Student: A serine at the end of a helix sits at the centre of this site, on a response regulator transcription factor from Actinomycetes. The binder is a nanobody, numbered sequentially.

Target: MSQSSKARPDHAPPLHRRILDRPNRPSFGLSSREVEVMDLIASGMNNRQIAATCFISEKTVKNHINHIFAKLHSSTRSEAIAHWLGTTPEGWPR

Starting nanobody: QVQLVESGGGLVQAGGSLRLSCAASGSISDYLVTGWYRQAPGKQRELVAAIIGGSTIRYADSVKGRFTLSRDNAKNTVYLQMNSLKPEDTAVYYCNVARGEQYWGQGTQVTVSS

Predicted starting complex, target first:
């Protein structure tokens, strides 16, 4: 159990210098829009929901998905999601 | 499995302000999407504002410049500051977080009277 109590000594500015505590994720060559779309895919949204969220057509979403999967070297949505999240589903070896 | 509890809705005069809060029962920093949707009577649920991937914020065109989405990861709370409210903003507002699946709060009513 690693503990992080030692760092802070002074009257503190807010501790959340990492309030958007997302590690620097590799983007795998995805554009900013492709990163946004891939995050929505991994969130569990279908193409219609993604289109509505990004204010684009479903056809455009499908085009983004094709480019994303090529860049992630993924053949399926599930494979792309697993790759994108960088996670091992519970029970998988690391 | 995550519980989301919205608060801060109510009746307000046009031009007024409200601040919606959504408290989550787990860490909101683990979710890829965090935000607010709304549904007016007879209309489909629509996006109001969302934080995507922790850094991209999308706003519906109808609320840009008037609404501000923010979150406090330490408090596991998401906020929607609504300024310059209009009768057209009248709706039930739903908190949403998503990772693998989407989770929704029960909704809080916002009514803007002229």
């Amino acid at each position: 159990m690693s503990q992080s109590s030692k760092a802070r000594p002074d009257h503190a500015p807010p501790l959340h210098r990492r309030i958007l505590d997302r590690p620097n994720r590799p983007s795998f060559g995805l554009s900013s829009r492709e990163v946004e779309v891939m995050d929505l895919i991994a969130s569990g949204m279908n193409n219609r929901q993604i289109a509505a969220t990004c204010f684009i057509s479903e056809k455009t979403v499908k085009n983004h998905i094709n480019h994303i999967f090529a860049k992630l070297h993924s053949s399926t949505r599930s494979e792309a999601i697993a790759h994108w999240l960088g996670t091992t589903p519970e029970g998988w070896p690391r | 499995q995550v519980q989301l509890v919205e608060s801060g809705g109510g009746l307000v005069q046009a031009g007024g302000s409200l601040r919606l809060s959504c408290a989550a029962s787990g860490s909101i920093s683990d979710y890829l999407v965090t935000g607010w949707y709304r549904q007016a009577p007879g209309k489909q649920r629509e996006l109001v504002a969302a934080i995507i991937g922790g850094s991209t914020i999308r706003y519906a065109d109808s609320v840009k410049g008037r609404f501000t989405l923010s979150r406090d990861n330490a408090k596991n709370t998401v906020y929607l500051q609504m300024n310059s409210l209009k009768p057209e903003d009248t709706a039930v507002y739903y908190c949403n977080v998503a990772r693998g699946e989407q989770y929704w709060g029960q909704g809080t009513q916002v009514t803007v009277s002229s």

How do they meet?

Tutor: Around that serine, target Ser43. The binder's CDR3 hydrogen-bonds to its backbone, while Leu32, Val33 and Ala98 pack against it. Nearby, binder Ile52 lies on target Glu36 and Leu40, and Leu47 on target Thr53 and Phe55. All structures and outcomes here are predictions, and real binding may differ.

Student: What does the first trial, p.Leu32Pro + p.Val33His + p.Arg58Leu, do?

Tutor: It ranks about level, in a different pose, so the start stays. Pro32 lets go of target Ala42 and Ser43. His33 leaves Ser43 and Met45, hydrogen-bonding to the Ala42 backbone and touching Ile81 and Leu85. Leu58 trades a salt bridge with target Glu36 for packing on Ser78 and Glu79.

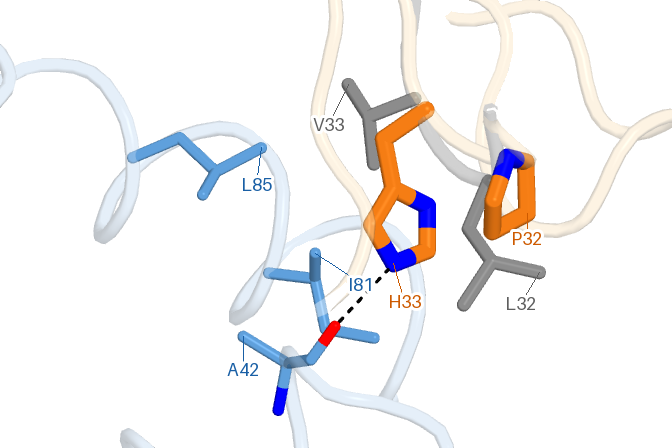
p.Val33His and p.Leu32Pro near target Ala42, Ile81 and Leu85, with old side chains gray, new ones orange and target residues blue. The close-ups each come from a single predicted structure, whose polar contacts are dashed; the text goes by what most predictions agree on, which may be fewer bonds.

Student: And p.Gly53Asp + p.Gly100Ala?

Tutor: That ranks far lower, with no reliable pose. Binder Gly53 grazed target Arg25 and Asp39, so an aspartate might be repelled by the latter. Gly100 made backbone bonds to target Ala42 and Ser43. Either substitution could be responsible.

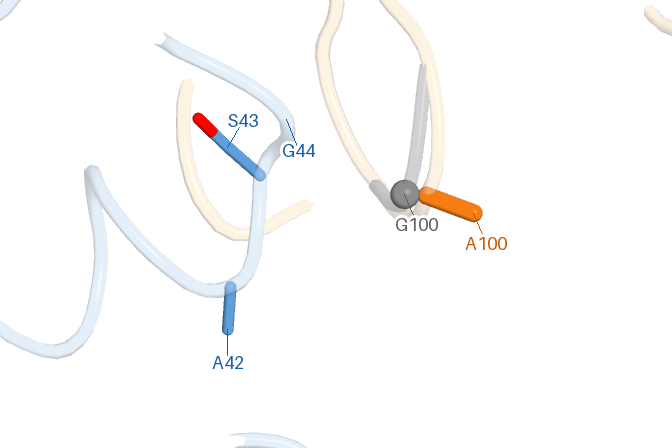
p.Gly100Ala overlaid on the earlier pose, beside target Ala42, Ser43 and Gly44.

Student: What about p.Gly100Leu alone?

Tutor: It comes out ahead and becomes the best design so far. Leu100 keeps both backbone bonds and adds packing on target Leu85 and Trp92, probably covering a hydrophobic patch that glycine cannot reach. The pose shifts, bringing binder Leu32 onto target Leu20.

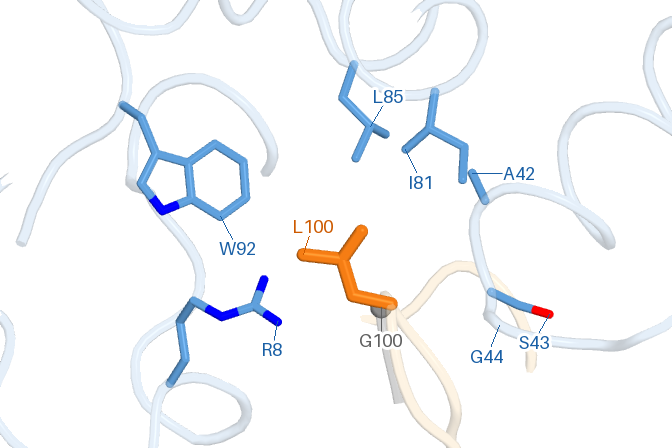
p.Gly100Leu among target Ala42, Ser43, Leu85 and Trp92.

Student: Building on that, p.Ser29Gly + p.Ile52Leu?

Tutor: The pair is predicted to be very damaging, leaving no dependable pose. Binder Ser29 had only marginal contacts, but Ile52 rested on target Glu36 and Leu40. Leucine's different branching may fit badly there, or glycine may loosen CDR1.

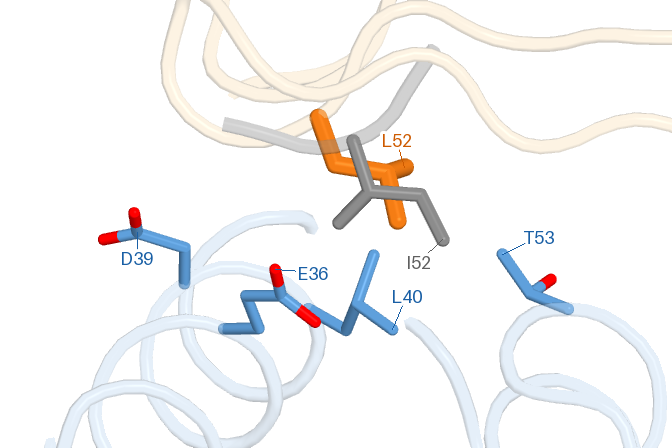
p.Ile52Leu near target Glu36, Asp39 and Leu40.

Student: How does p.Val33Ser + p.Gly53Leu + p.Tyr59Ala fare?

Tutor: It falls far behind, without a credible pose. Serine removes Val33's nonpolar surface from target Ser43 and Met45, leucine adds bulk near target Asp39, and alanine replaces a ring that only brushed target Phe55. Their effects cannot be separated.

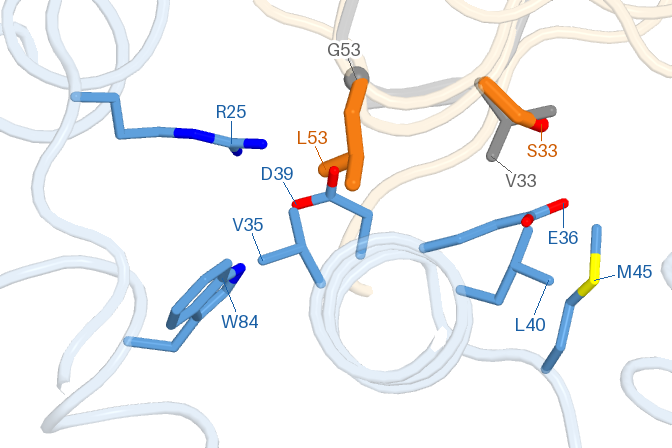
p.Gly53Leu and p.Val33Ser overlaid on the earlier pose, near target Asp39, Leu40 and Met45.

Student: And p.Asp30Arg + p.Glu101Arg?

Tutor: This ranks higher, and both carry forward. The pose shifts: position 30 loses target Arg17, binder Leu32 loses target Leu20, and Arg101 keeps the backbone bond to target Ser43. The binder becomes more positive, but these contacts don't explain the gain.

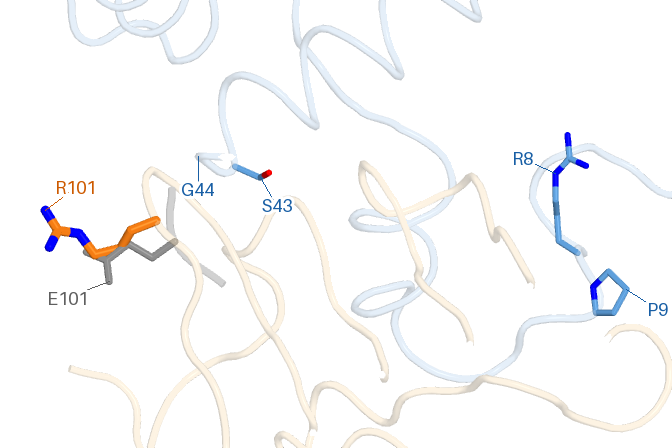
p.Glu101Arg near target Arg8, Pro9, Ser43 and Gly44.

Student: What happens with p.Tyr59Gln?

Tutor: It is predicted to be tolerated, with no advantage, and is not kept. Either side chain just skims target Phe55, suggesting the ring contributes little. Binder Tyr37 gains a hydrogen bond to target Thr53.

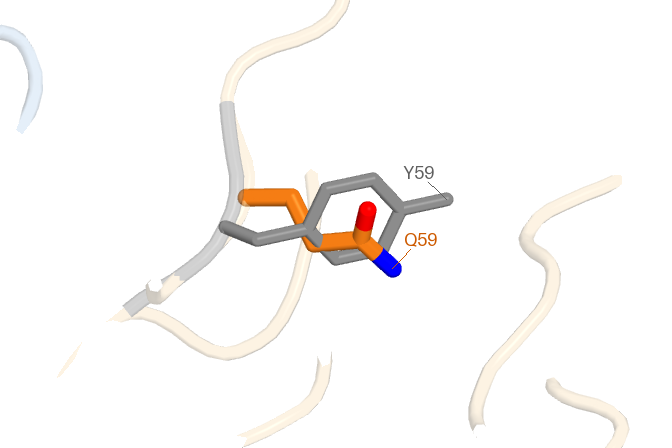
p.Tyr59Gln, with no target residue close enough to draw.

Student: Then p.Leu32Lys + p.Gln102Gly?

Tutor: The ranking drops sharply, and no convincing pose emerges. Lysine puts a charge where Leu32 packed on target Ala42 and Ser43, which may be costly to bury. Gln102 by now only grazes target Ser43, Met45 and Gln49, but glycine could slacken CDR3.

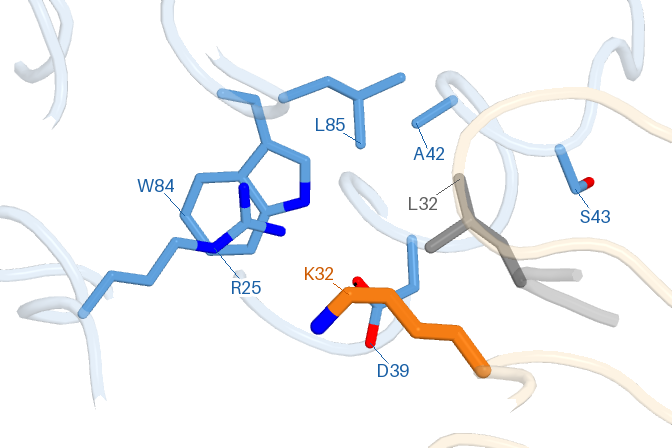
p.Leu32Lys near target Asp39, Ala42 and Ser43.

Student: What about p.Gly53Gln?

Tutor: It comes out behind. Like glycine, glutamine hardly touches target Asp39, but the pose shifts, and binder Arg58 gains backbone hydrogen bonds to target Thr53 and Cys54. Every design replacing Gly53 has ranked lower, so this CDR2 turn may need glycine's small size or flexibility.

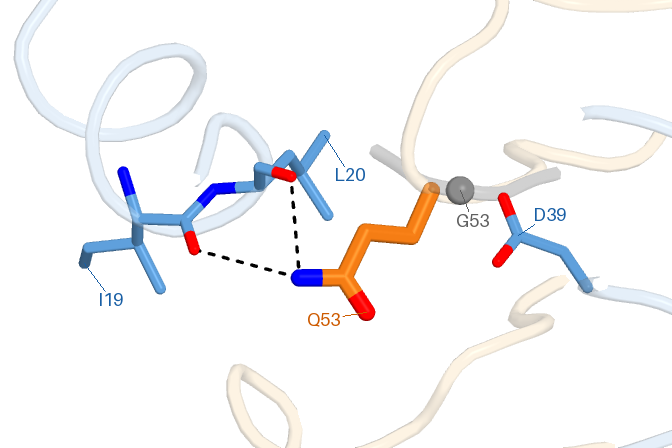
p.Gly53Gln near target Ile19, Leu20 and Asp39.

Student: And p.Gly54Val + p.Ala98Asn + p.Arg99Gln?

Tutor: That ranks much lower, with no trustworthy pose. Binder Gly54 had no stable contact and Arg99 only faint ones, whereas Ala98 sat against target Ser43. Asparagine might crowd that spot, or valine might strain CDR2.

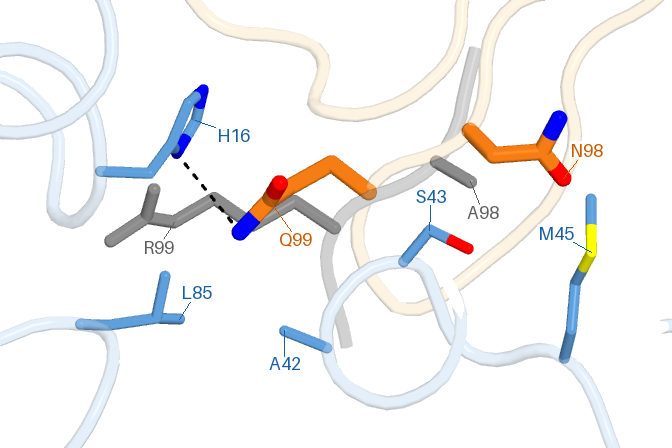
p.Arg99Gln and p.Ala98Asn near target Ala42, Ser43, Met45 and Leu85.

Student: How about p.Arg58Tyr?

Tutor: On its own it is predicted to be severely damaging, and the pose becomes uncertain. Tyrosine cannot make Arg58's salt bridge with target Glu36. In this pose, that pairing apparently outweighs any repulsion from target Arg33.

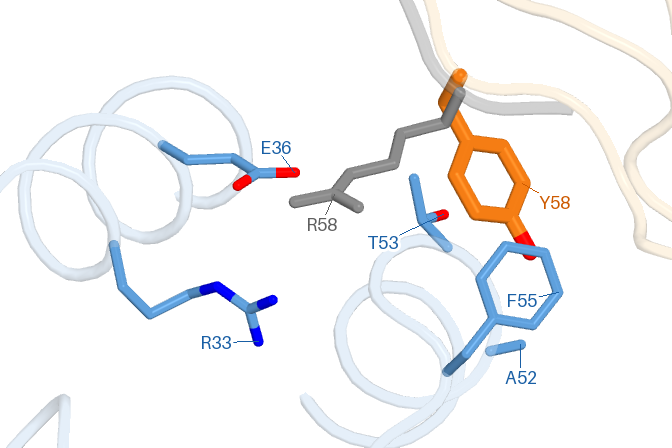
p.Arg58Tyr overlaid on the earlier pose, near target Arg33, Glu36 and Phe55.

Student: What comes of p.Tyr31Phe + p.Tyr59Gln + p.Arg99Val?

Tutor: The trio is predicted to be advantageous and becomes the best design so far. Its own contacts scarcely change: Phe31 has no lasting ones, Gln59 skims target Phe55, and Val99 brushes target Ala42, Ser43 and Leu85. But the pose shifts, settling binder Leu32 on target Asp39, and Leu100 on target Trp92 and Pro93. Since p.Tyr59Gln alone was neutral, one or both of the others may be helping to seat the loops.

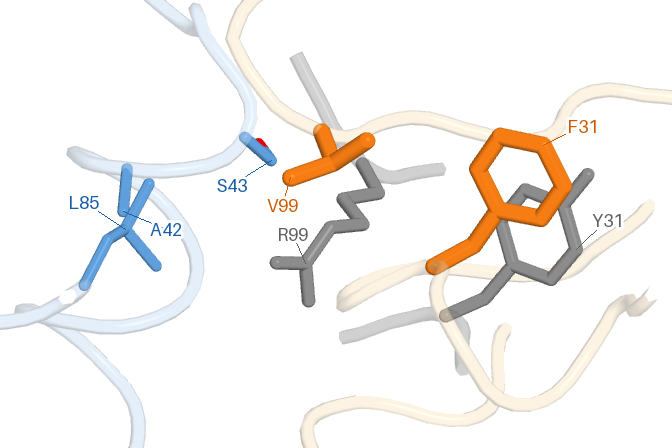
p.Arg99Val and p.Tyr31Phe, with target Ala42, Ser43 and Leu85.

Student: From there, p.Val33Pro?

Tutor: It comes out far behind, lacking a reliable pose. Val33 nestled against target Ser43 and Met45. Proline is also nonpolar, but it restricts the backbone and has no amide hydrogen, so it may distort CDR1.

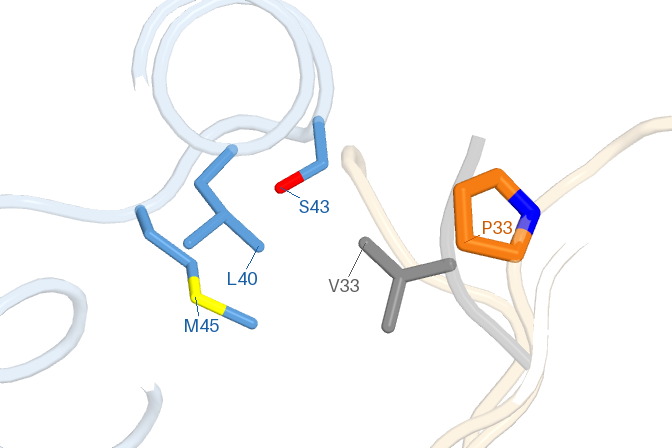
p.Val33Pro overlaid on the earlier pose, beside target Leu40, Ser43 and Met45.

Student: And p.Arg30Leu + p.Leu32Ile + p.Gln59Tyr?

Tutor: This ranks lower. Leu30 gains just a light touch on target Pro14, and Tyr59 still skims target Phe55. Ile32 keeps target Asp39 and Ala42 but loses Ser43. That loss may matter, as might removing Arg30's charge.

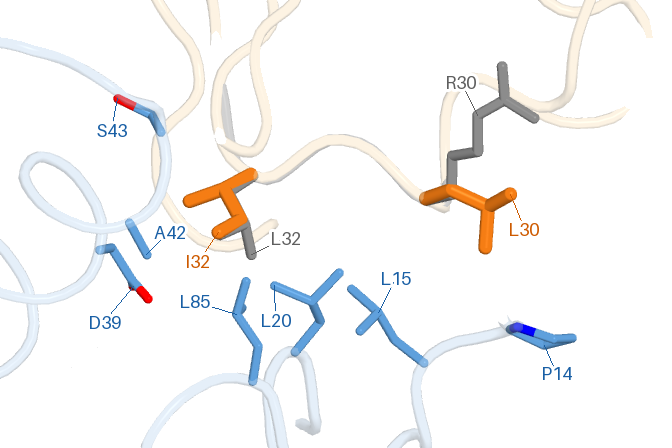
p.Leu32Ile and p.Arg30Leu near target Pro14, Asp39, Ala42 and Ser43.

Student: What about p.Arg30Asn + p.Arg58Leu?

Tutor: It ranks far lower, with no dependable pose. Binder Arg30 had no stable contact, so the lost salt bridge to target Glu36 is the likelier cause. Leu58 was tolerated earlier, but with other substitutions and in another pose.

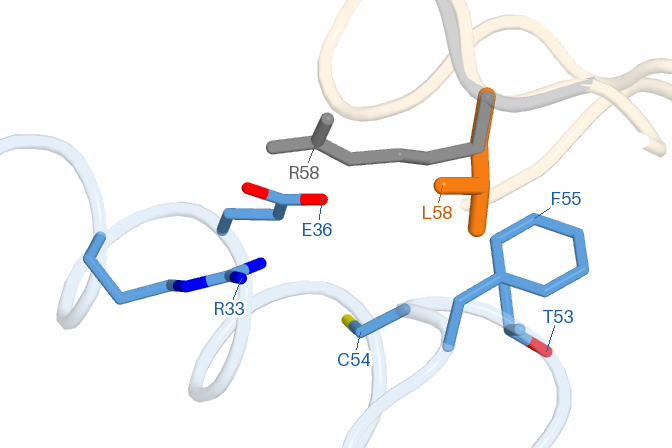
p.Arg58Leu overlaid on the earlier pose, near target Arg33, Glu36 and Phe55.

Student: And p.Arg101Asn + p.Tyr103Trp?

Tutor: The pair lands far behind in the prediction. Asn101 keeps the backbone bond to target Ser43 but loses arginine's packing on target Pro93, and Trp103 loses tyrosine's faint touch there. Contact with that proline may matter, though these small changes hardly explain so large a drop.

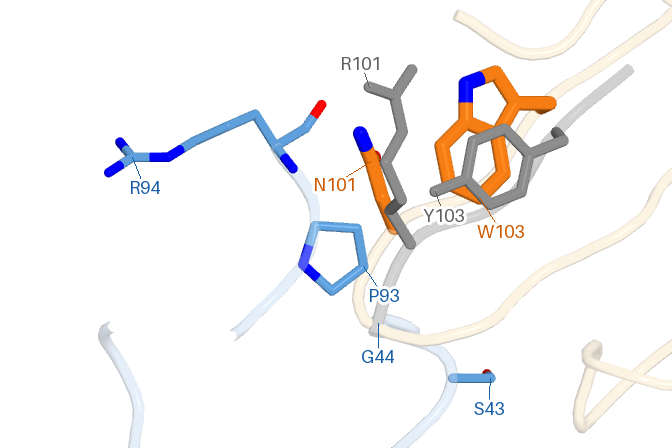
p.Arg101Asn and p.Tyr103Trp near target Ser43, Pro93 and Arg94.

Student: Which design is best overall?

Tutor: The one carrying p.Asp30Arg + p.Tyr31Phe + p.Tyr59Gln + p.Arg99Val + p.Gly100Leu + p.Glu101Arg. It ranks far above the start, with moderate confidence in its predicted interface.

Final nanobody: QVQLVESGGGLVQAGGSLRLSCAASGSISRFLVTGWYRQAPGKQRELVAAIIGGSTIRQADSVKGRFTLSRDNAKNTVYLQMNSLKPEDTAVYYCNVAVLRQYWGQGTQVTVSS

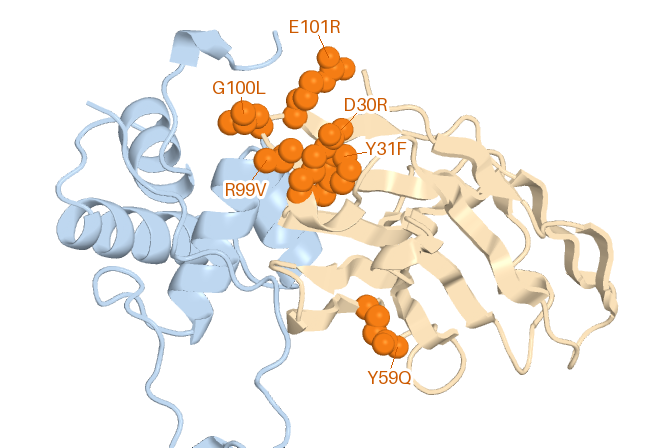
The final complex, with the target pale blue, the binder pale orange and side chains that differ from the start as orange spheres.

Student: So what does this target want?

Tutor: The predictions favor a binder that surrounds target Ser43. Binder positions 100 and 101 supply backbone hydrogen bonds there, while Leu32, Val33 and Ala98 provide close nonpolar packing. Leucine at 100 covers target Leu85, Trp92 and Pro93, the clearest single gain. Arg101's long side chain also reaches Pro93, and binder Gln102 packs on target Met45 and hydrogen-bonds to Gln49.

On the other flank, they favor Arg58 paired with target Glu36, and retain hydrophobic Ile52 on target Leu40 and Leu47 on target Phe55. Binder position 59 takes tyrosine or glutamine. In this pose, they argue against losing Arg58, putting proline at 33 or enlarging Gly53, and, less certainly, against charged or polar replacements at 32, 33 and 98.